User: The target is an HTH hxlR-type domain-containing protein from the TACK group.

Target sequence: MIDLSSKLRFLFGKGVIETIFYIAEFKKAGYYELYRQGFVVSRQAFSGILKVLEENGIAERKLIENRPPRVEYSLTGKGKEIAASLKHLNGIV

Starting antibody Fv, numbered sequentially along each chain: VH: EVQLQESGPSLVKPSQTLSLTCSVTGDSVTRNARSWIRKFPGNKLEYMGYIQPFGGTVYHPSLKSRISITRDTSKNQYYLQLNSVTTEDTATYYCASPVKFVWGAGTTVTVSS VL: DIVLTQSPATLSVTPGDSVSLSCRASQSIDNDLHWYQQKSHESPRLLIKYASTLESGIPSRFSGSGSGTDFTLSINSVETEDFGMYFCQQVFMALGTFGGGTKLEIK

Structure prediction before any mutation:
Amino acid sequence: MIDLSSKLRFLFGKGVIETIFYIAEFKKAGYYELYRQGFVVSRQAFSGILKVLEENGIAERKLIENRPPRVEYSLTGKGKEIAASLKHLNGIV
Amino acid sequence: EVQLQESGPSLVKPSQTLSLTCSVTGDSVTRNARSWIRKFPGNKLEYMGYIQPFGGTVYHPSLKSRISITRDTSKNQYYLQLNSVTTEDTATYYCASPVKFVWGAGTTVTVSS
Amino acid sequence: DIVLTQSPATLSVTPGDSVSLSCRASQSIDNDLHWYQQKSHESPRLLIKYASTLESGIPSRFSGSGSGTDFTLSINSVETEDFGMYFCQQVFMALGTFGGGTKLEIK
């Protein structure tokens, strides 16, 4: 019997895979760019997803000092491995 | 430059299905969320729903039993279907791309016998 | 659902007047509010995003303020091209609801 981690269960939460796939597809994305895709019902829920992705080393946040300053998200090495595994799973189910 | 243009009938009979098309140029229809919004006589705006880049849909709760938003990537179009229309569905219908703050010109649909 | 209440419903002014339009939310929406202008037979035009950020190409006589539940669109010295409908939209939820609008008309 395989034990399930809470992190694995989180990945299948509403909007989480879509957020990961979007960042993977476009290599980087801004906070409001991601939120406005509407993968989750509220900005609070969306901020929660990004926080967990960051805390678990799946996504990383970078301040871009342009005019005006903005935040960009990209996948870490771990995040890219997770995205590839999820894409593979998506292709066989 | 992203452009959106609505097309479809201007007159639909009660109990029929209203079907509208949004043609997208300057961007892939799958690049961003794509919305339908309508304006009633009397200037009330209603956000009807949207389709996400990966195909998921979200609909206004009052419309969930009658609405469908779909797309055709090969034509770069997305669609609104609204079933069982009544005269209260008379409105100007807009397709919109909220991430880019782009709206189509709108198409007025009258529901009348 | 988040209800946006705009007031007044109609505002009659003379060009050159300065005006303020109100939008009140039924719950806190932080700064997740947009302001639009819509003239007859046109699509809505974005003026202000996220309560106070002026959209590129919009005249500086337009400004937005507020957060939480109370929001204001201000027009300093109304010009003849400013007459029309003004709507607020909350974007705190993915299905962004609109206010009922304020009609700005010539006195």

Expert: All structures and binding changes described here are computational predictions, not laboratory measurements.

User: What does VH Asn32Trp/Gln52Leu do?

Expert: It is expected to reduce affinity sharply. Originally, VH Asn32 hydrogen-bonds to target Gln37, and VH Gln52 to the backbone of target Gly38. The variant cannot be placed reliably on the target. Losing these polar side chains may be why, though their effects cannot be separated.

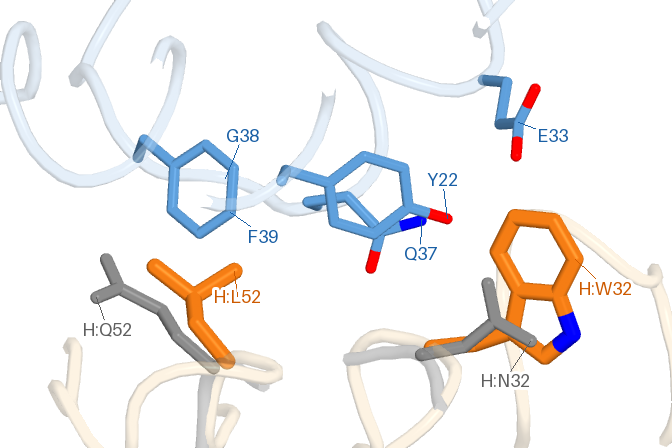
VH Asn32Trp/Gln52Leu overlaid on the earlier pose, with old side chains gray, new ones orange and target residues, including Gln37 and Gly38, blue. Each close-up shows one of several predicted models, with close polar atoms joined by dashes; a bond that most other predictions lack is treated as absent in the text.

User: And VH Asn32Gly?

Expert: A large reduction in affinity is expected, with no dependable model of the complex. Glycine cannot make the side-chain hydrogen bond to target Gln37 and may loosen the loop, suggesting that VH Asn32 matters in its own right.

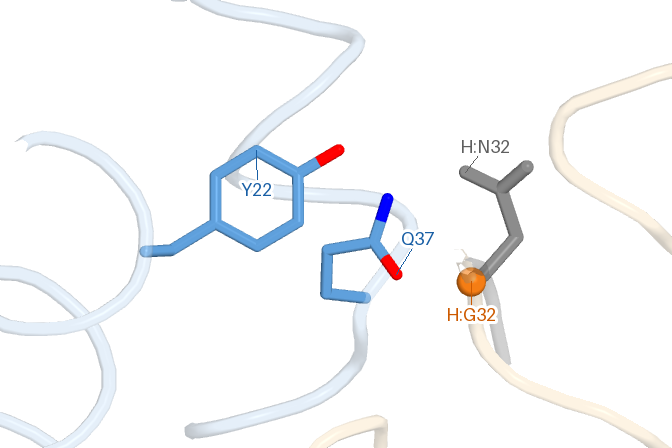
VH Asn32Gly near target Tyr22 and Gln37.

User: How does VL Tyr50Trp fare?

Expert: It is expected to enhance affinity and becomes the best design so far. The tyrosine rests against target Tyr32, while tryptophan also reaches target Arg36. Its broader ring probably helps, since it suits both aromatic neighbors and arginine's flat, charged end.

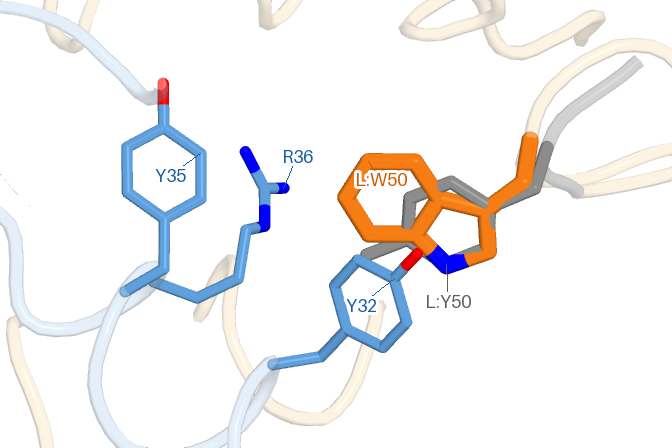
VL Tyr50Trp with target Tyr32, Tyr35 and Arg36.

User: What about VH Tyr50Arg with VL Asp32Glu?

Expert: The pair is expected to reduce affinity greatly. VH Tyr50 hydrogen-bonds to the backbone of target Gly38, and VL Asp32 forms a salt bridge with target Arg43. The variant has no trustworthy binding arrangement, so whether the new charge or the longer acid is responsible remains unclear.

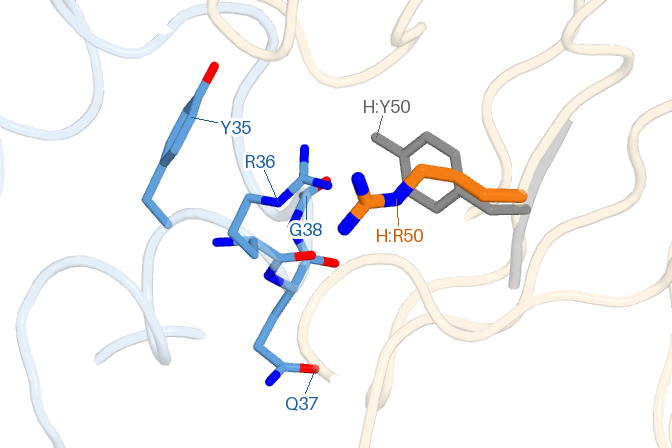
VH Tyr50Arg overlaid on the earlier pose near target Gln37 and Gly38.

User: What happens with VH Pro98Phe?

Expert: Affinity is expected to stay about the same, and the substitution is not kept. The proline's backbone hydrogen-bonds to target Arg36, whereas phenylalanine only grazes that residue. VL Trp50 loses its Arg36 contact too. The contacts do not explain why these losses are tolerated.

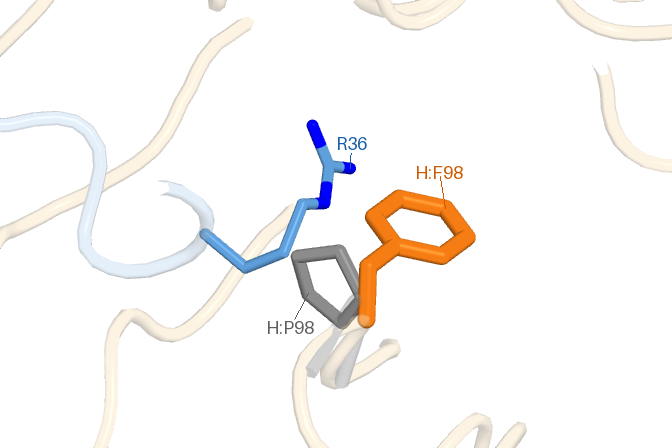
VH Pro98Phe beside target Arg36.

User: And VL Phe92Tyr?

Expert: This is expected to reduce affinity. Both residues make backbone hydrogen bonds to target Tyr35 and Arg43, but tyrosine lacks the phenylalanine's contact with target Gln44. The added hydroxyl may fit poorly, and it gains no partner.

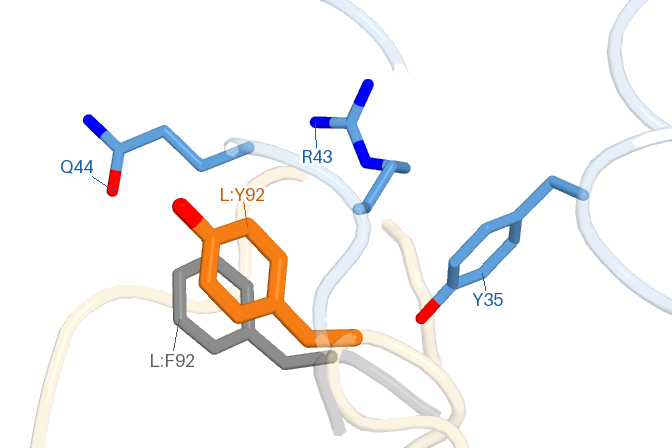
VL Phe92Tyr with target Tyr35, Arg43 and Gln44.

User: What comes of VH Phe101Asp with VL Phe92Gly?

Expert: Together they are expected to enhance affinity, and both join VL Trp50 in the best design so far. VH Phe101 only brushes target Arg36, while aspartate forms a salt bridge with it. VL Gly92 gives up target Gln44 but keeps the backbone hydrogen bonds, which need no side chain. VL Trp50 also gains contact with target Tyr35. The charge pairing is a plausible contributor, but neither substitution is tested alone.

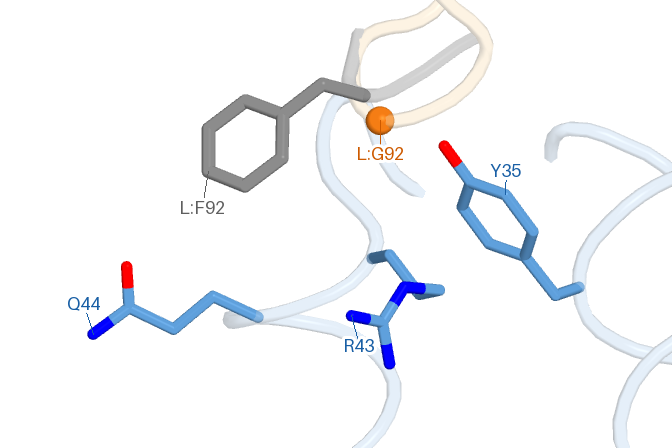
VL Phe92Gly with target Tyr35, Arg43 and Gln44.

User: What does VH Phe54Val do?

Expert: It is expected to reduce affinity. Phenylalanine nestles against target Glu18, Phe21, Tyr22 and Phe39, whereas valine reaches only Glu18. Valine is hydrophobic too, but apparently too short to cover this aromatic patch.

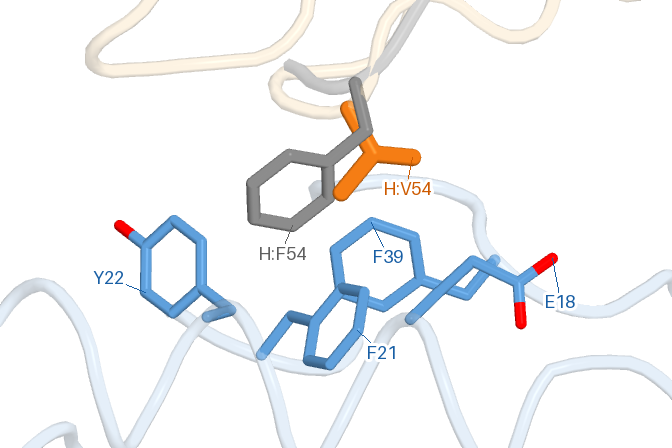
VH Phe54Val with target Glu18, Phe21, Tyr22 and Phe39.

User: How about VH Ala33Val/Val99Ile?

Expert: Expect a steep reduction in affinity. VH Ala33 lies against target Gln37 and hydrogen-bonds to it through the backbone, while VH Val99 touches target Glu33 and Arg36. With both enlarged, the model finds no convincing complex. Crowding at either position could be the cause.

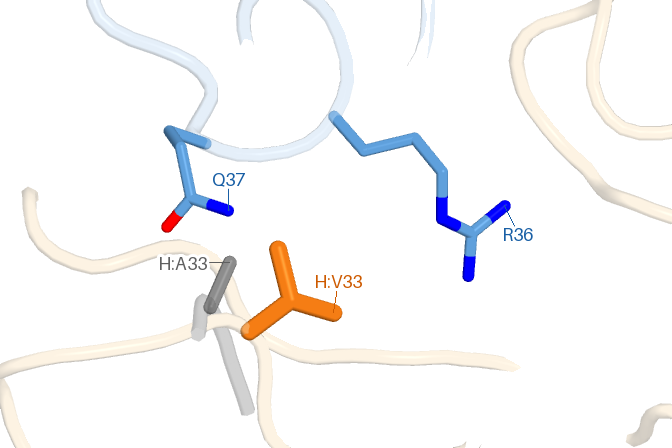
VH Ala33Val near target Arg36 and Gln37.

User: And VH Gln52Asn?

Expert: Affinity is expected to be essentially unchanged, so glutamine stays. The shorter asparagine still touches target Phe39 but loses the hydrogen bond to target Gly38. The VL Asp30 salt bridge to target Arg43 and some contact with target Arg36 also go. New hydrogen bonds from VH Asp101 and VL His34 to target Tyr32 may compensate.

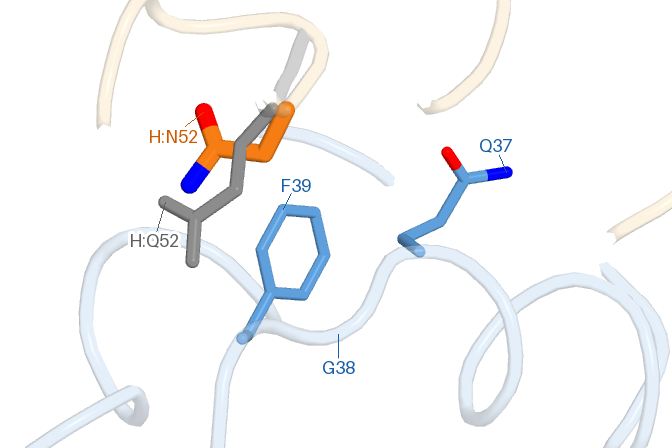
VH Gln52Asn with target Gln37, Gly38 and Phe39.

User: What about VH Pro53Ile with VL Gly92Leu?

Expert: The combination is expected to reduce affinity. VH Ile53 keeps the proline's contacts with target Tyr22 and Phe39 but trades target Gln37 for Phe26. VL Leu92 preserves the backbone bonds and adds nothing, while VL Trp50 and Val91 lose touch with target Arg36. Either larger side chain might shift the fit.

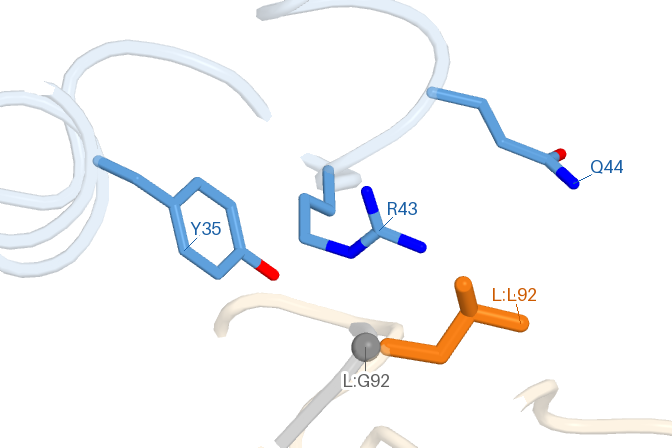
VL Gly92Leu with target Tyr35, Arg43 and Gln44.

User: How does VH Arg31Ser turn out?

Expert: Affinity is expected to be greatly reduced. The arginine hydrogen-bonds to target Tyr22, leans on target Phe26 and forms a salt bridge with target Glu33. The serine variant yields no credible pose, probably because a short, neutral side chain cannot fill these roles.

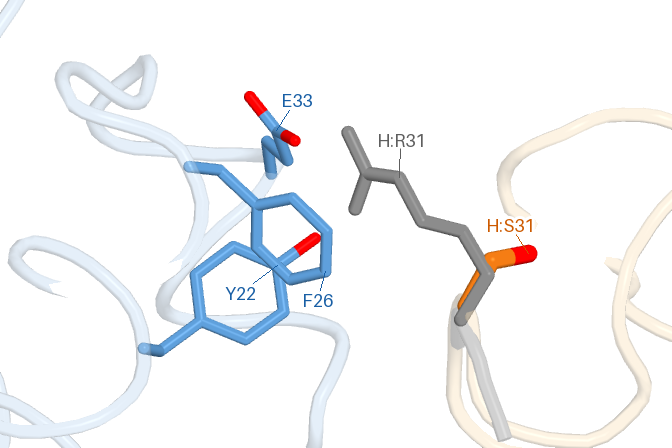
VH Arg31Ser overlaid on the earlier pose near target Tyr22, Phe26 and Glu33.

User: And VH Ala33Met with VL Trp50Thr?

Expert: These are expected to reduce affinity markedly. VH Met33 retains the alanine's contacts with target Gln37. VL Thr50 touches only target Tyr32, losing the tryptophan's reach to target Tyr35 and Arg36. That lost surface may matter, but methionine's bulk could too.

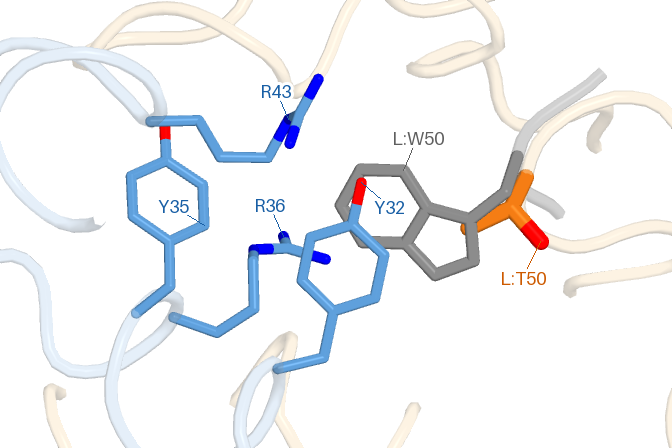
VL Trp50Thr with target Tyr32, Tyr35, Arg36 and Arg43.

User: What does VH Tyr50Gln with VL Trp50Leu do?

Expert: It is expected to reduce affinity. VH Gln50 hydrogen-bonds to the backbone of target Gln37 instead of Gly38, and VL Leu50 only skims target Tyr32. VH Arg31 also loses its bond to target Tyr22. New hydrogen bonds to target Tyr32 apparently fail to offset the combined losses.

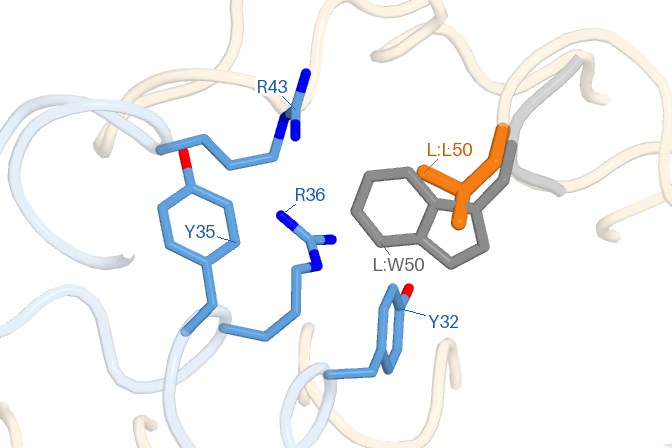
VL Trp50Leu with target Tyr32, Tyr35, Arg36 and Arg43.

User: And VL Trp50Asp?

Expert: Little change in affinity is expected, and tryptophan is retained. Aspartate gives up the ring's contacts and forms a salt bridge with target Arg43, while VL Asp30 loses its own. VL Gly92 loses its bond to target Tyr35, but hydrogen bonds to target Tyr32 and Arg36 appear elsewhere. Polar contacts seem able to stand in for the ring.

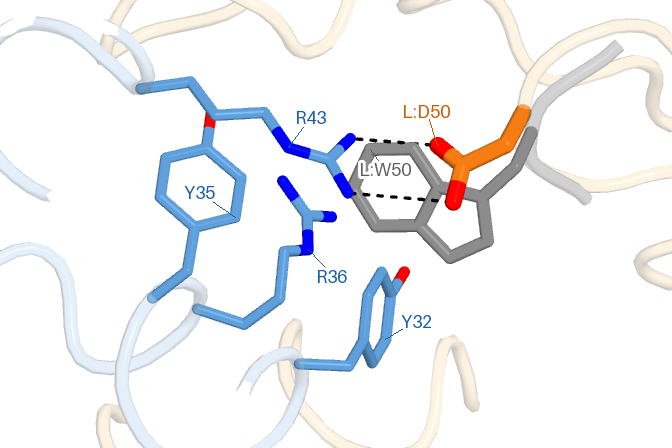
VL Trp50Asp with target Tyr32, Tyr35, Arg36 and Arg43.

User: What happens with VL Gly92Val/Ala94Ser?

Expert: Reduced affinity is expected. VL Val92 keeps its backbone bonds to target Tyr35 and Arg43, and VL Ser94 keeps the alanine's contacts with target Val41. Elsewhere, contact with target Tyr32 and Val41 grows, but the VL Asp30 salt bridge and some contact with target Arg36 disappear. Similar losses are tolerated with VH Gln52Asn, so they do not fully explain this result.

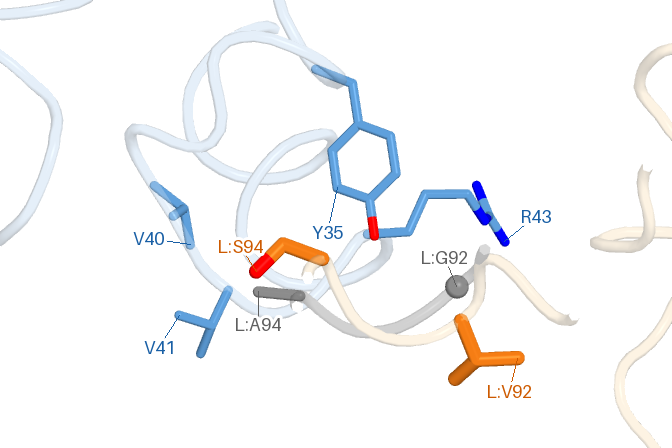
VL Gly92Val/Ala94Ser with target Tyr35, Val40, Val41 and Arg43.

User: How about VH Ala33Gln with VL Trp50Tyr?

Expert: This is expected to reduce affinity severely. It alters the residues facing target Gln37 and target Tyr32, Tyr35 and Arg36, and no reliable complex emerges. The starting design accommodates VL Tyr50, so suspicion falls on VH Gln33, though it is not tested alone.

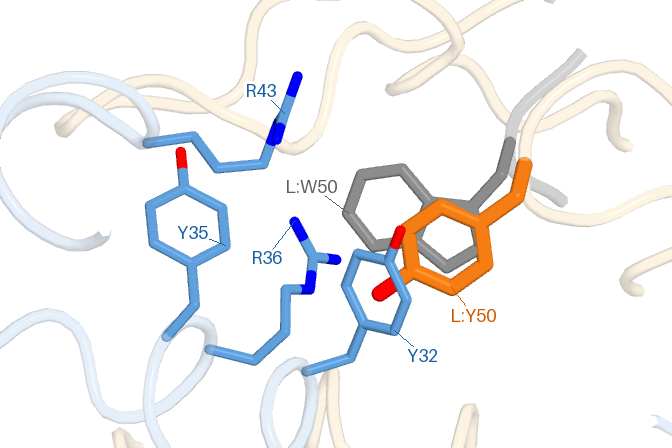
VL Trp50Tyr overlaid on the earlier pose near target Tyr32, Tyr35, Arg36 and Arg43.

User: Which design is best overall?

Expert: The one carrying VH Phe101Asp and VL Tyr50Trp/Phe92Gly. Its interface is modelled with confidence, and it is expected to enhance affinity greatly over the start.

Final sequences: VH: EVQLQESGPSLVKPSQTLSLTCSVTGDSVTRNARSWIRKFPGNKLEYMGYIQPFGGTVYHPSLKSRISITRDTSKNQYYLQLNSVTTEDTATYYCASPVKDVWGAGTTVTVSS VL: DIVLTQSPATLSVTPGDSVSLSCRASQSIDNDLHWYQQKSHESPRLLIKWASTLESGIPSRFSGSGSGTDFTLSINSVETEDFGMYFCQQVGMALGTFGGGTKLEIK

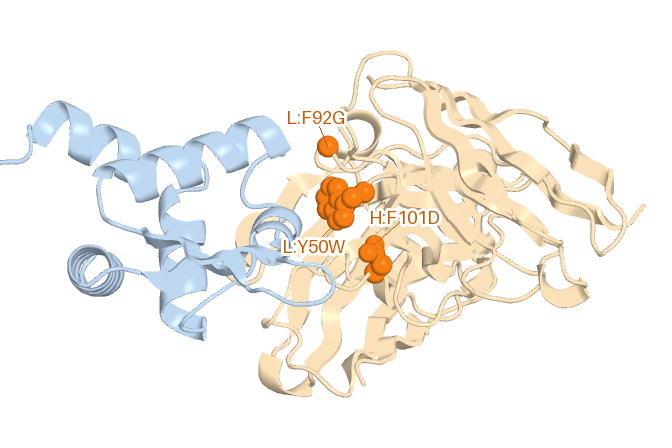
The final complex, with the target pale blue, the binder pale orange and side chains that differ from the start as orange spheres.

User: What does this target want from a binder?

Expert: The predictions favor a long, positive side chain at VH 31 for target Tyr22, Phe26 and Glu33, asparagine at VH 32 for target Gln37, and an aromatic ring at VH 54 for the patch around target Phe21 and Phe39. Each fares worse when shortened alone. VH 52 accepts either glutamine or asparagine.

Around the target's arginines, they favor acids, with VH Asp101 facing Arg36 and VL Asp30 and Asp32 facing Arg43, although none is tested in isolation. VL 50 does well with tryptophan across target Tyr32, Tyr35 and Arg36, or comparably with aspartate. VL 91 to 94 hold target Tyr35, Val41 and Arg43 largely through backbone hydrogen bonds, and glycine suffices at VL 92.

They argue against tyrosine at VL 92 and, on evidence only from paired substitutions, against leucine or valine there, enlarging VH Ala33, or replacing VH Tyr50 and Pro53.